# Side-chain changes in an antibody against a DUF4362 protein

The antibody Fv studied here covers a helix, the loop that follows it and neighboring strands on a DUF4362 domain-containing protein from Bacillaceae. This surface mixes acidic and polar side chains with hydrophobic ones. Every structure and outcome below is computed, and none comes from a binding experiment.

Target sequence: MHEDIKNLNKFYAFVDHFEQGEKDKIRIVSYTTEGAPMLHDLEFDGTAIHSTYDSTRDGFGPGSIEEDSCDEISVVNAVTRTEYILEGCSNQEDKELIMLVVEE

Starting antibody: VH: QVQLVQSGAEVKKPGASVKVSCKASGYTNTKMVINWVRQAPGQGLEWMGWISILLGRTNYAQKVQGRVTMTADTSTSTAYMDLRSLRSDDTAVYYCARLSRGGLGPYLDVWGQGTTVTVSS VL: DIVMTQTPLSLSVTPGQPASISCKSSQSIVNSDGDTYFYWYLQKPGQPPQLLIYKISNRASGVPDRFSGSGSGTDFTLKISRVEAEDVGIYYCMQRLNGTNTFGQGTKVEIK

Structure prediction before any mutation:
């Protein structure tokens, strides 16, 4: 489903605003194979990116709201895809938080 | 801490091009927005534009739009500013500066030492 | 096109006297987030600019309390309560709005 990302320019604007130190807020919606929406809210407050991942609408998992506060965005460029990742997150599990994967 | 070290002085003729480099050194988080600012002799500061390394995006001041290209090489932590079709009024000291993020808001916090470009016949 | 106009362009000040520099924008520079990204820089001879005041009125780290900033909307002021020899240089206001930056023309401060 590489061509199913809608409003990708709004995501790029969020990354630009973060880099420019400008506050911004975005919601990334993805869907399970059964069509349940998974909501990832990202808010840059001028200092940190607040991440809220809401899986409570998924009928096949336990559903949760997971929150973090992160310092940086990193970009991993591969031959067939680009990954946008939150780094410097306050949770201690050493997990990378993927924002979006853009496939070619 | 982060330092920005620029390439050396250049003397050019009208119609030529110049490419100024700006290398980040010291401890960095590697994700920088680099602004270019110039200052003609006896004149004030003039913002020229910025480059975002994360997306490779640029924003140029209207006055230099069409004559400037800003690029970056992330493997060497180096930004470049290429100014074409030089005129005598492009004679200036060219600075690179890093955009800070955080509680102070966005401002230019680390400046390079400046590169003198002289355009004369 | 936002224009930042500084007055005066030059000051010659007896040590210990106050100084005041005005900066006016051609339109409001209040950001949509409610903040005003307005800054004062000092450029000492032979050096790149250094930050004095951020967001209108806040002193940067290490800046003496004889420096103060004020203003809103389109009209901004930098005051130095007692000018000292180390304060010599060119003072610039700068605004940032919509990913663009604009400097004032600069105000040269000298000791007489």
């Amino acid at each position: 489903m590489h061509e199913d990302i809608k409003n990708l320019n709004k995501f790029y604007a969020f990354v630009d605003h973060f880099e420019q130190g400008e506050k911004d807020k975005i919601r990334i919606v993805s869907y399970t194979t059964e069509g349940a929406p998974m909501l990832h809210d990202l808010e840059f407050d001028g200092t940190a990116i607040h991440s809220t991942y809401d899986s409570t609408r998924d009928g096949f998992g336990p559903g949760s709201i997971e929150e973090d506060s992160c310092d940086e965005i990193s970009v991993v460029n591969a031959v067939t895809r680009t990954e946008y990742i939150l780094e410097g997150c306050s949770n201690q599990e050493d997990k990378e938080l993927i924002m979006l994967v853009v496939e070619e | 801490q982060v330092q920005l070290v620029q390439s050396g002085a250049e003397v050019k003729k009208p119609g030529a091009s110049v490419k100024v480099s700006c290398k980040a050194s010291g401890y960095t988080n590697t994700k920088m927005v680099i602004n270019w600012v110039r200052q003609a002799p006896g004149q004030g500061l003039e913002w020229m534009g910025w480059i975002s390394i994360l997306l490779g995006r640029t924003n140029y001041a209207q006055k230099v739009q069409g004559r400037v290209t800003m690029t970056a090489d992330t493997s060497t932590s180096t930004a470049y500013m290429d100014l074409r079709s030089l005129r005598s009024d492009d004679t200036a000291v060219y600075y690179c500066a890093r955009l800070s993020r955080g509680g102070l808001g966005p401002y230019l916090d680390v400046w390079g030492q400046g590169t003198t470009v002289t355009v004369s016949s | 096109d936002i224009v930042m106009t500084q007055t005066p362009l030059s000051l010659s000040v007896t040590p210990g006297q106050p100084a005041s520099i005005s900066c006016k924008s051609s339109q409001s520079i209040v950001n949509s987030d409610g903040d005003t990204y307005f800054y004062w820089y000092l450029q000492k001879p032979g050096q790149p600019p250094q930050l004095l005041i951020y967001k209108i009125s806040n002193r940067a780290s290490g800046v003496p309390d004889r420096f103060s900033g004020s203003g809103s909307g389109t009209d901004f002021t930098l005051k130095i309560s007692r000018v000292e020899a180390e304060d010599v240089g060119i003072y610039y206001c700068m605004q940032r709005l919509n990913g663009t930056n604009t400097f004032g023309q600069g105000t040269k401060v000298e000791i007489k």

Antibody residues are marked HC (heavy chain) or LC (light chain), and unmarked residues belong to the target. Numbering is sequential along each chain. Each design is compared with the parent sequence, the best one up to that point.

## HC L54I

What happens when this CDR-H2 leucine becomes its isomer, isoleucine? Predicted affinity is much higher, and the change enters the parent sequence. Leucine lies against E19, I73 and V75, with a backbone hydrogen bond to E19. Isoleucine keeps all of these and adds V15 and F18, while the backbones of HC I53 and HC L55 also bond to E19. Branching closer to the backbone probably fits the hydrophobic patch between helix and strand better.

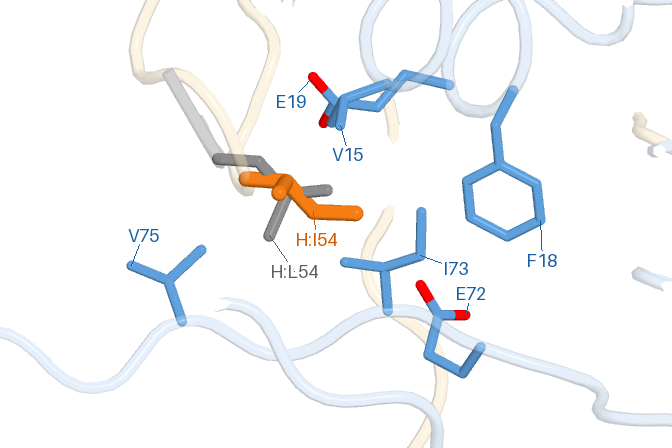
HC L54I, with the old side chain gray, the new one orange, and target V15, F18, E19, I73 and V75 blue. Each close-up shows one of several predicted models, with close polar atoms joined by dashes; the text follows the consensus of the predictions, so the two can differ.

## HC V33H

How does histidine fare at this CDR-H1 position? Computed binding goes down, so valine stays. Both residues touch E19, but with histidine, HC L55 loses its D16 contact and its backbone bond to E19 while gaining Y84. The larger ring may disturb the neighboring loop.

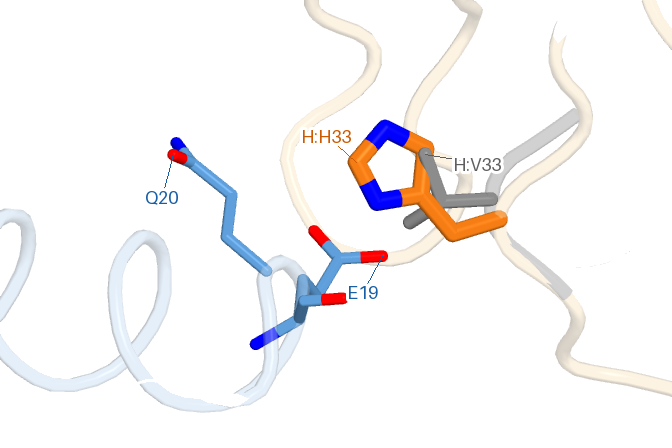
HC V33H beside target E19 and Q20.

## HC R101P

What does proline do in place of this CDR-H3 arginine? It is computed to be strongly unfavorable and is dropped. Arginine rests on F18, E19 and G21 and forms a salt bridge with E72. Proline has neither that reach nor that charge, a plausible cause, though the design yields no reliable pose to inspect.

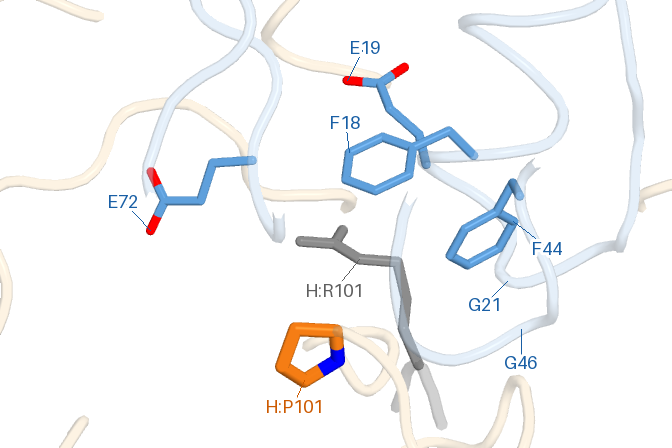
HC R101P with target F18, E19, G21 and E72.

## HC I54N + LC D35E

What follows from pairing a polar residue in CDR-H2 with a longer acid in CDR-L1? Predicted affinity is much lower, and neither change is kept. LC E35 preserves the salt bridge to K23. HC N54 trades isoleucine's hydrophobic contacts for a hydrogen bond to the I73 backbone. That trade is the likelier cause, although the changes are not separated.

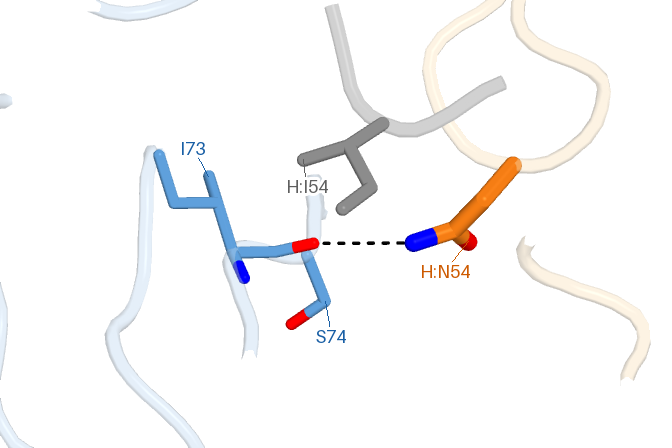
HC I54N near target I73 and S74, with the old binder overlaid on the new pose.

## HC G103P + LC N31Y

How do a proline in CDR-H3 and a tyrosine in CDR-L1 act together? Computed binding goes up, and both are carried forward. Where LC N31 only grazes E22, tyrosine lies against it and hydrogen-bonds to the K23 backbone, and LC D33 gains a salt bridge to K23. HC P103 gives up glycine's backbone bond to T47. Added contact or a stiffer loop could each contribute.

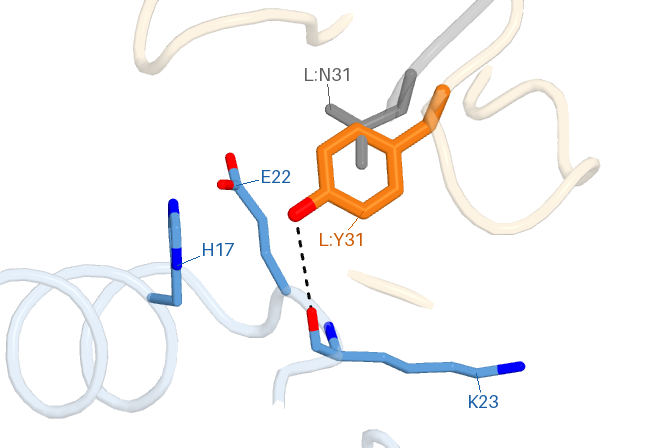
LC N31Y with target H17, E22 and K23.

## HC I53L

Does exchanging isoleucine for leucine matter here? Predicted affinity is about the same, and the parent sequence stands. Either residue bonds to E19 through its backbone, which may explain why side-chain shape matters little.

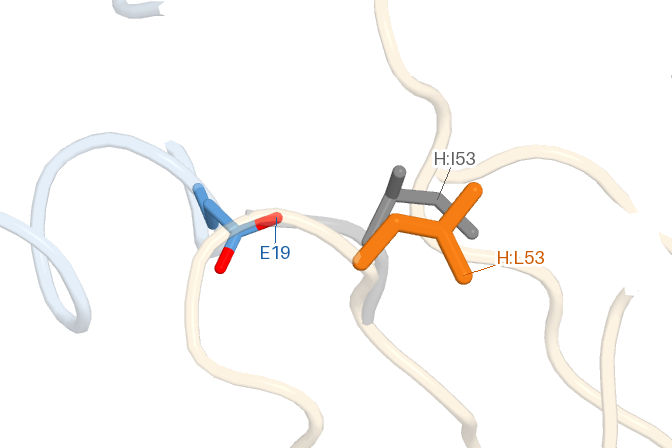
HC I53L next to target E19.

## HC R101N

What if the arginine becomes a short, neutral amide? Computed binding drops sharply, so arginine remains. No dependable pose emerges, but asparagine cannot form the E72 salt bridge and is probably too short to cover F18, E19, G21 and F44 as arginine does.

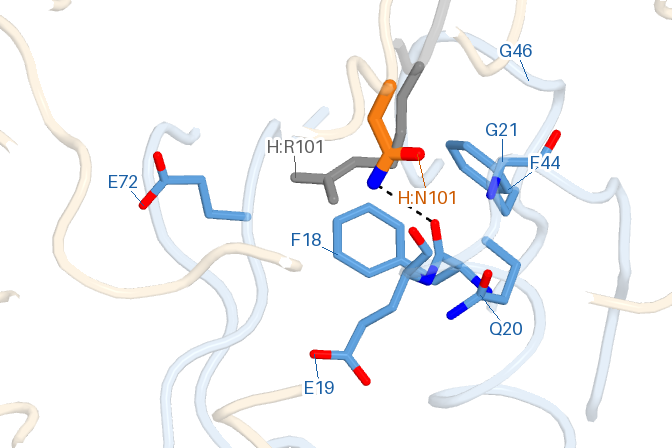
HC R101N among target F18, E19, G21, F44 and E72.

## HC I54Y + HC P103T

Where do tyrosine and threonine take the design? The pair is computed to be unfavorable and is set aside. HC Y54 contacts S74 and V75 and bonds to the V75 backbone, leaving isoleucine's helix partners V15, F18 and E19. HC L55 also loses Y12 and V15. Since HC T103, like proline, only brushes T47, the lost helix contacts seem the better explanation.

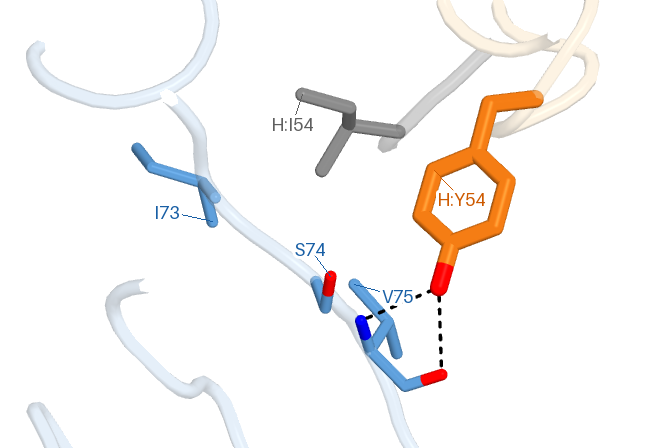
HC I54Y by target I73, S74 and V75, with the old binder superimposed on the new pose.

## HC R101W

How does a large aromatic ring compare with arginine? Predicted affinity is far lower, and the change is discarded. The complex cannot be modelled with confidence, but the result suggests that bulk alone does not replace a flexible chain whose positive tip pairs with E72.

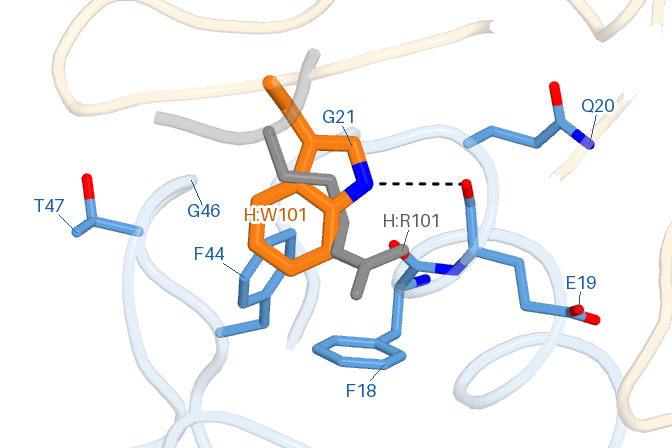
HC R101W with target F18, E19, G21 and F44.

## HC I54F + LC Y31D

What comes of combining phenylalanine with aspartate? Computed binding falls steeply, leaving the parent sequence as it is. Without a trustworthy pose, contacts cannot assign the cause. Phenylalanine may fit isoleucine's patch poorly, and aspartate replaces the ring against E22 with a like charge.

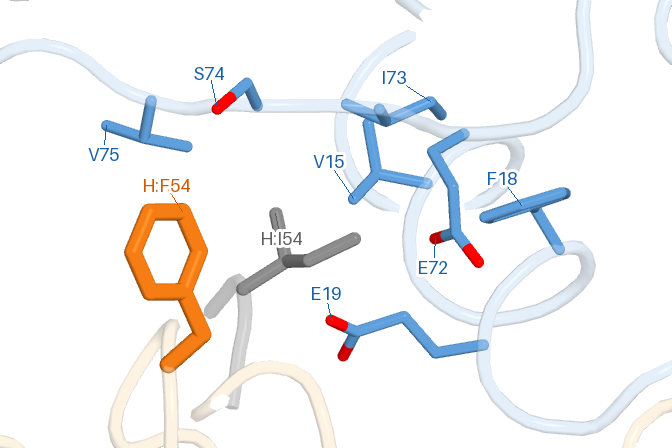
HC I54F amid target V15, F18, E19, I73 and V75.

## LC Y31A

What is the effect of trimming this tyrosine to alanine? Predicted affinity is essentially unchanged, and tyrosine is retained. Alanine makes no stable target contact, so the interactions with E22 and the K23 backbone disappear, as does the salt bridge from LC D33 to K23. These contacts apparently add little, which cautions against crediting them for the earlier paired gain.

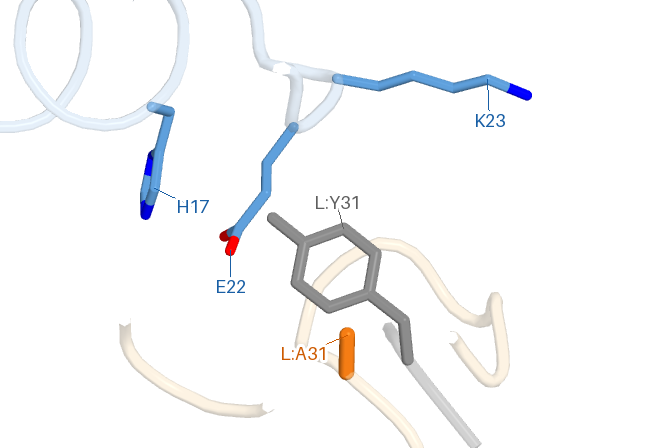
LC Y31A near target H17, E22 and K23.

## HC V33S

How does a small hydroxyl side chain fare in place of valine? The change is computed to be favorable and joins the parent sequence. Valine simply rests against E19, whereas serine hydrogen-bonds to E19 and Q20 and adds a backbone bond to E19. HC K31 gains a bond to S74, although HC S52 and HC L55 lose theirs to E19, and HC G102 its bond to G46. Given the histidine result, this polar spot seems to suit a donor that is also small.

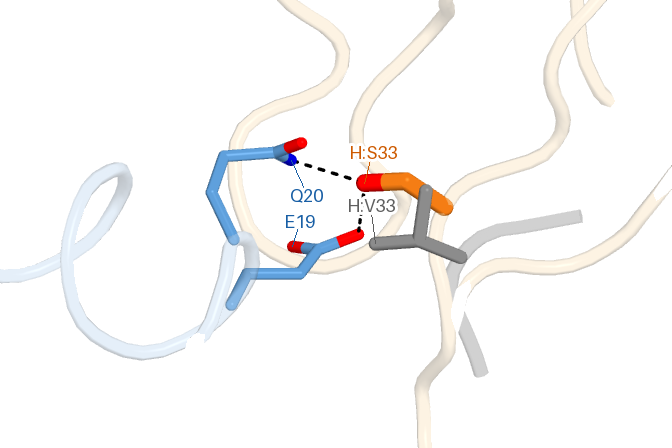
HC V33S beside target E19 and Q20.

## HC R101Y

What does tyrosine, both aromatic and polar, do at the arginine position? Computed binding goes down a long way, and arginine stays. Tyrosine bonds to the F18 backbone and touches Q20, G21 and F44, but the E72 salt bridge is gone and HC S33 loses its bonds to E19. The new contacts apparently cannot make up for these losses.

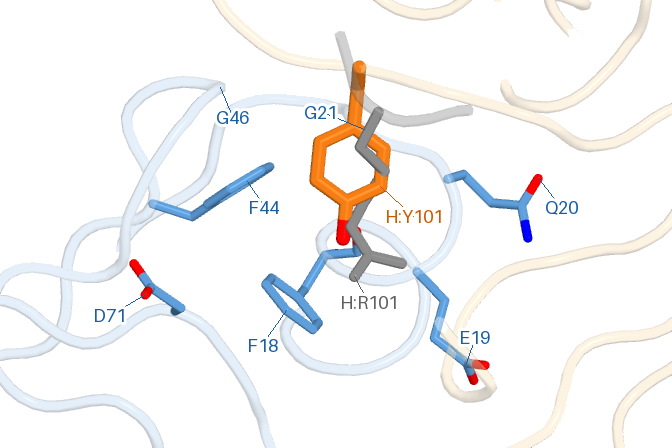
HC R101Y with target F18, Q20, G21 and F44.

## HC I54F

How does phenylalanine behave here as a single change? Predicted affinity is lower, so isoleucine is kept. The ring retains V15, F18, E19 and I73 and adds V75, while HC R57 stops packing against D16. These contacts do not readily explain the decline, though the ring may be an awkward shape for the patch.

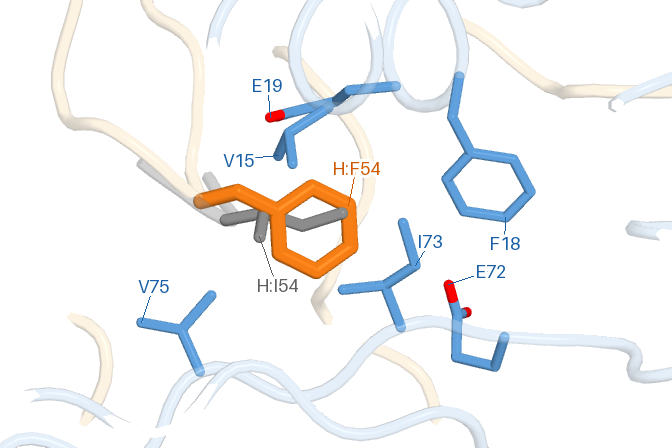
HC I54F against target V15, F18, E19, I73 and V75.

## HC P103E

What happens when this proline becomes glutamate? Computed binding holds about level, and proline remains. Both barely reach T47, and a new bond from LC R96 to the Q20 backbone brings no clear benefit. Proline itself therefore seems dispensable, and the source of the gain from HC G103P + LC N31Y stays unresolved.

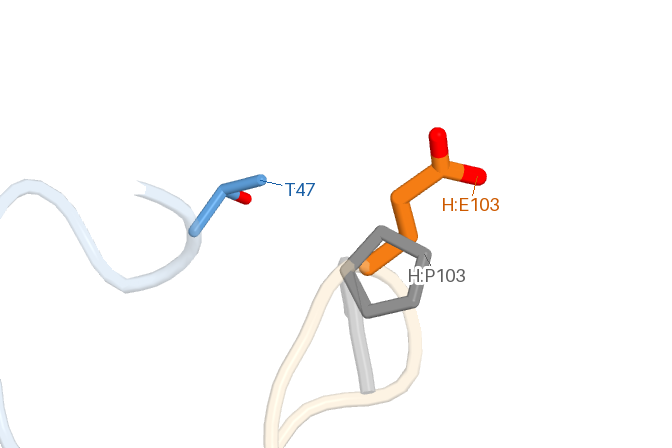
HC P103E next to target T47.

## HC W50L

How does leucine compare with this CDR-H2 tryptophan? It is computed to be unfavorable and is not adopted. Tryptophan lies against Q20, which leucine hardly reaches, and HC R57 loses its packing on D16. New bonds to the backbones of G46 and Q20 do not appear to compensate for the broad ring.

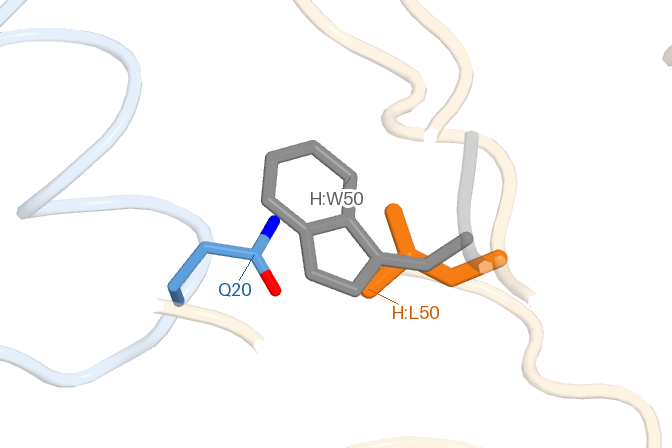
HC W50L beside target Q20.

## HC V33S + HC L54I + HC G103P + LC N31Y

These changes together give the best design overall, with a confidently modelled interface and much higher predicted affinity than the start.

Final antibody: VH: QVQLVQSGAEVKKPGASVKVSCKASGYTNTKMSINWVRQAPGQGLEWMGWISIILGRTNYAQKVQGRVTMTADTSTSTAYMDLRSLRSDDTAVYYCARLSRGPLGPYLDVWGQGTTVTVSS VL: DIVMTQTPLSLSVTPGQPASISCKSSQSIVYSDGDTYFYWYLQKPGQPPQLLIYKISNRASGVPDRFSGSGSGTDFTLKISRVEAEDVGIYYCMQRLNGTNTFGQGTKVEIK

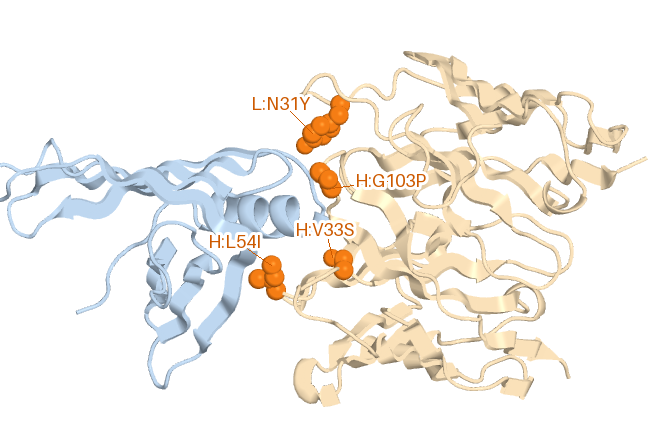
The whole final complex, with the target pale blue, the antibody pale orange and side chains that differ from the start as orange spheres.

## What this target wants from a binder

The predictions favor a binder that surrounds the end of the helix at F18, E19 and Q20. Isoleucine is the best residue tried at HC 54, facing V15, F18 and I73. Arginine at HC 101 lies across the helix end and pairs with E72. A small hydrogen-bond donor at HC 33 suits E19 and Q20, and tryptophan at HC 50 gives Q20 a broad surface.

Around this core, modelled salt bridges join HC R57 to D16, LC D35 to K23 and LC R96 to E22, though their individual worth is untested. HC 53, HC 103 and LC 31 tolerate the single changes tried.

The predictions argue most strongly against replacing HC R101. They also disfavor histidine at HC 33, leucine at HC 50, and leucine or phenylalanine at HC 54. Tyrosine and asparagine at HC 54 look unsuitable too, although each is seen only alongside a second change.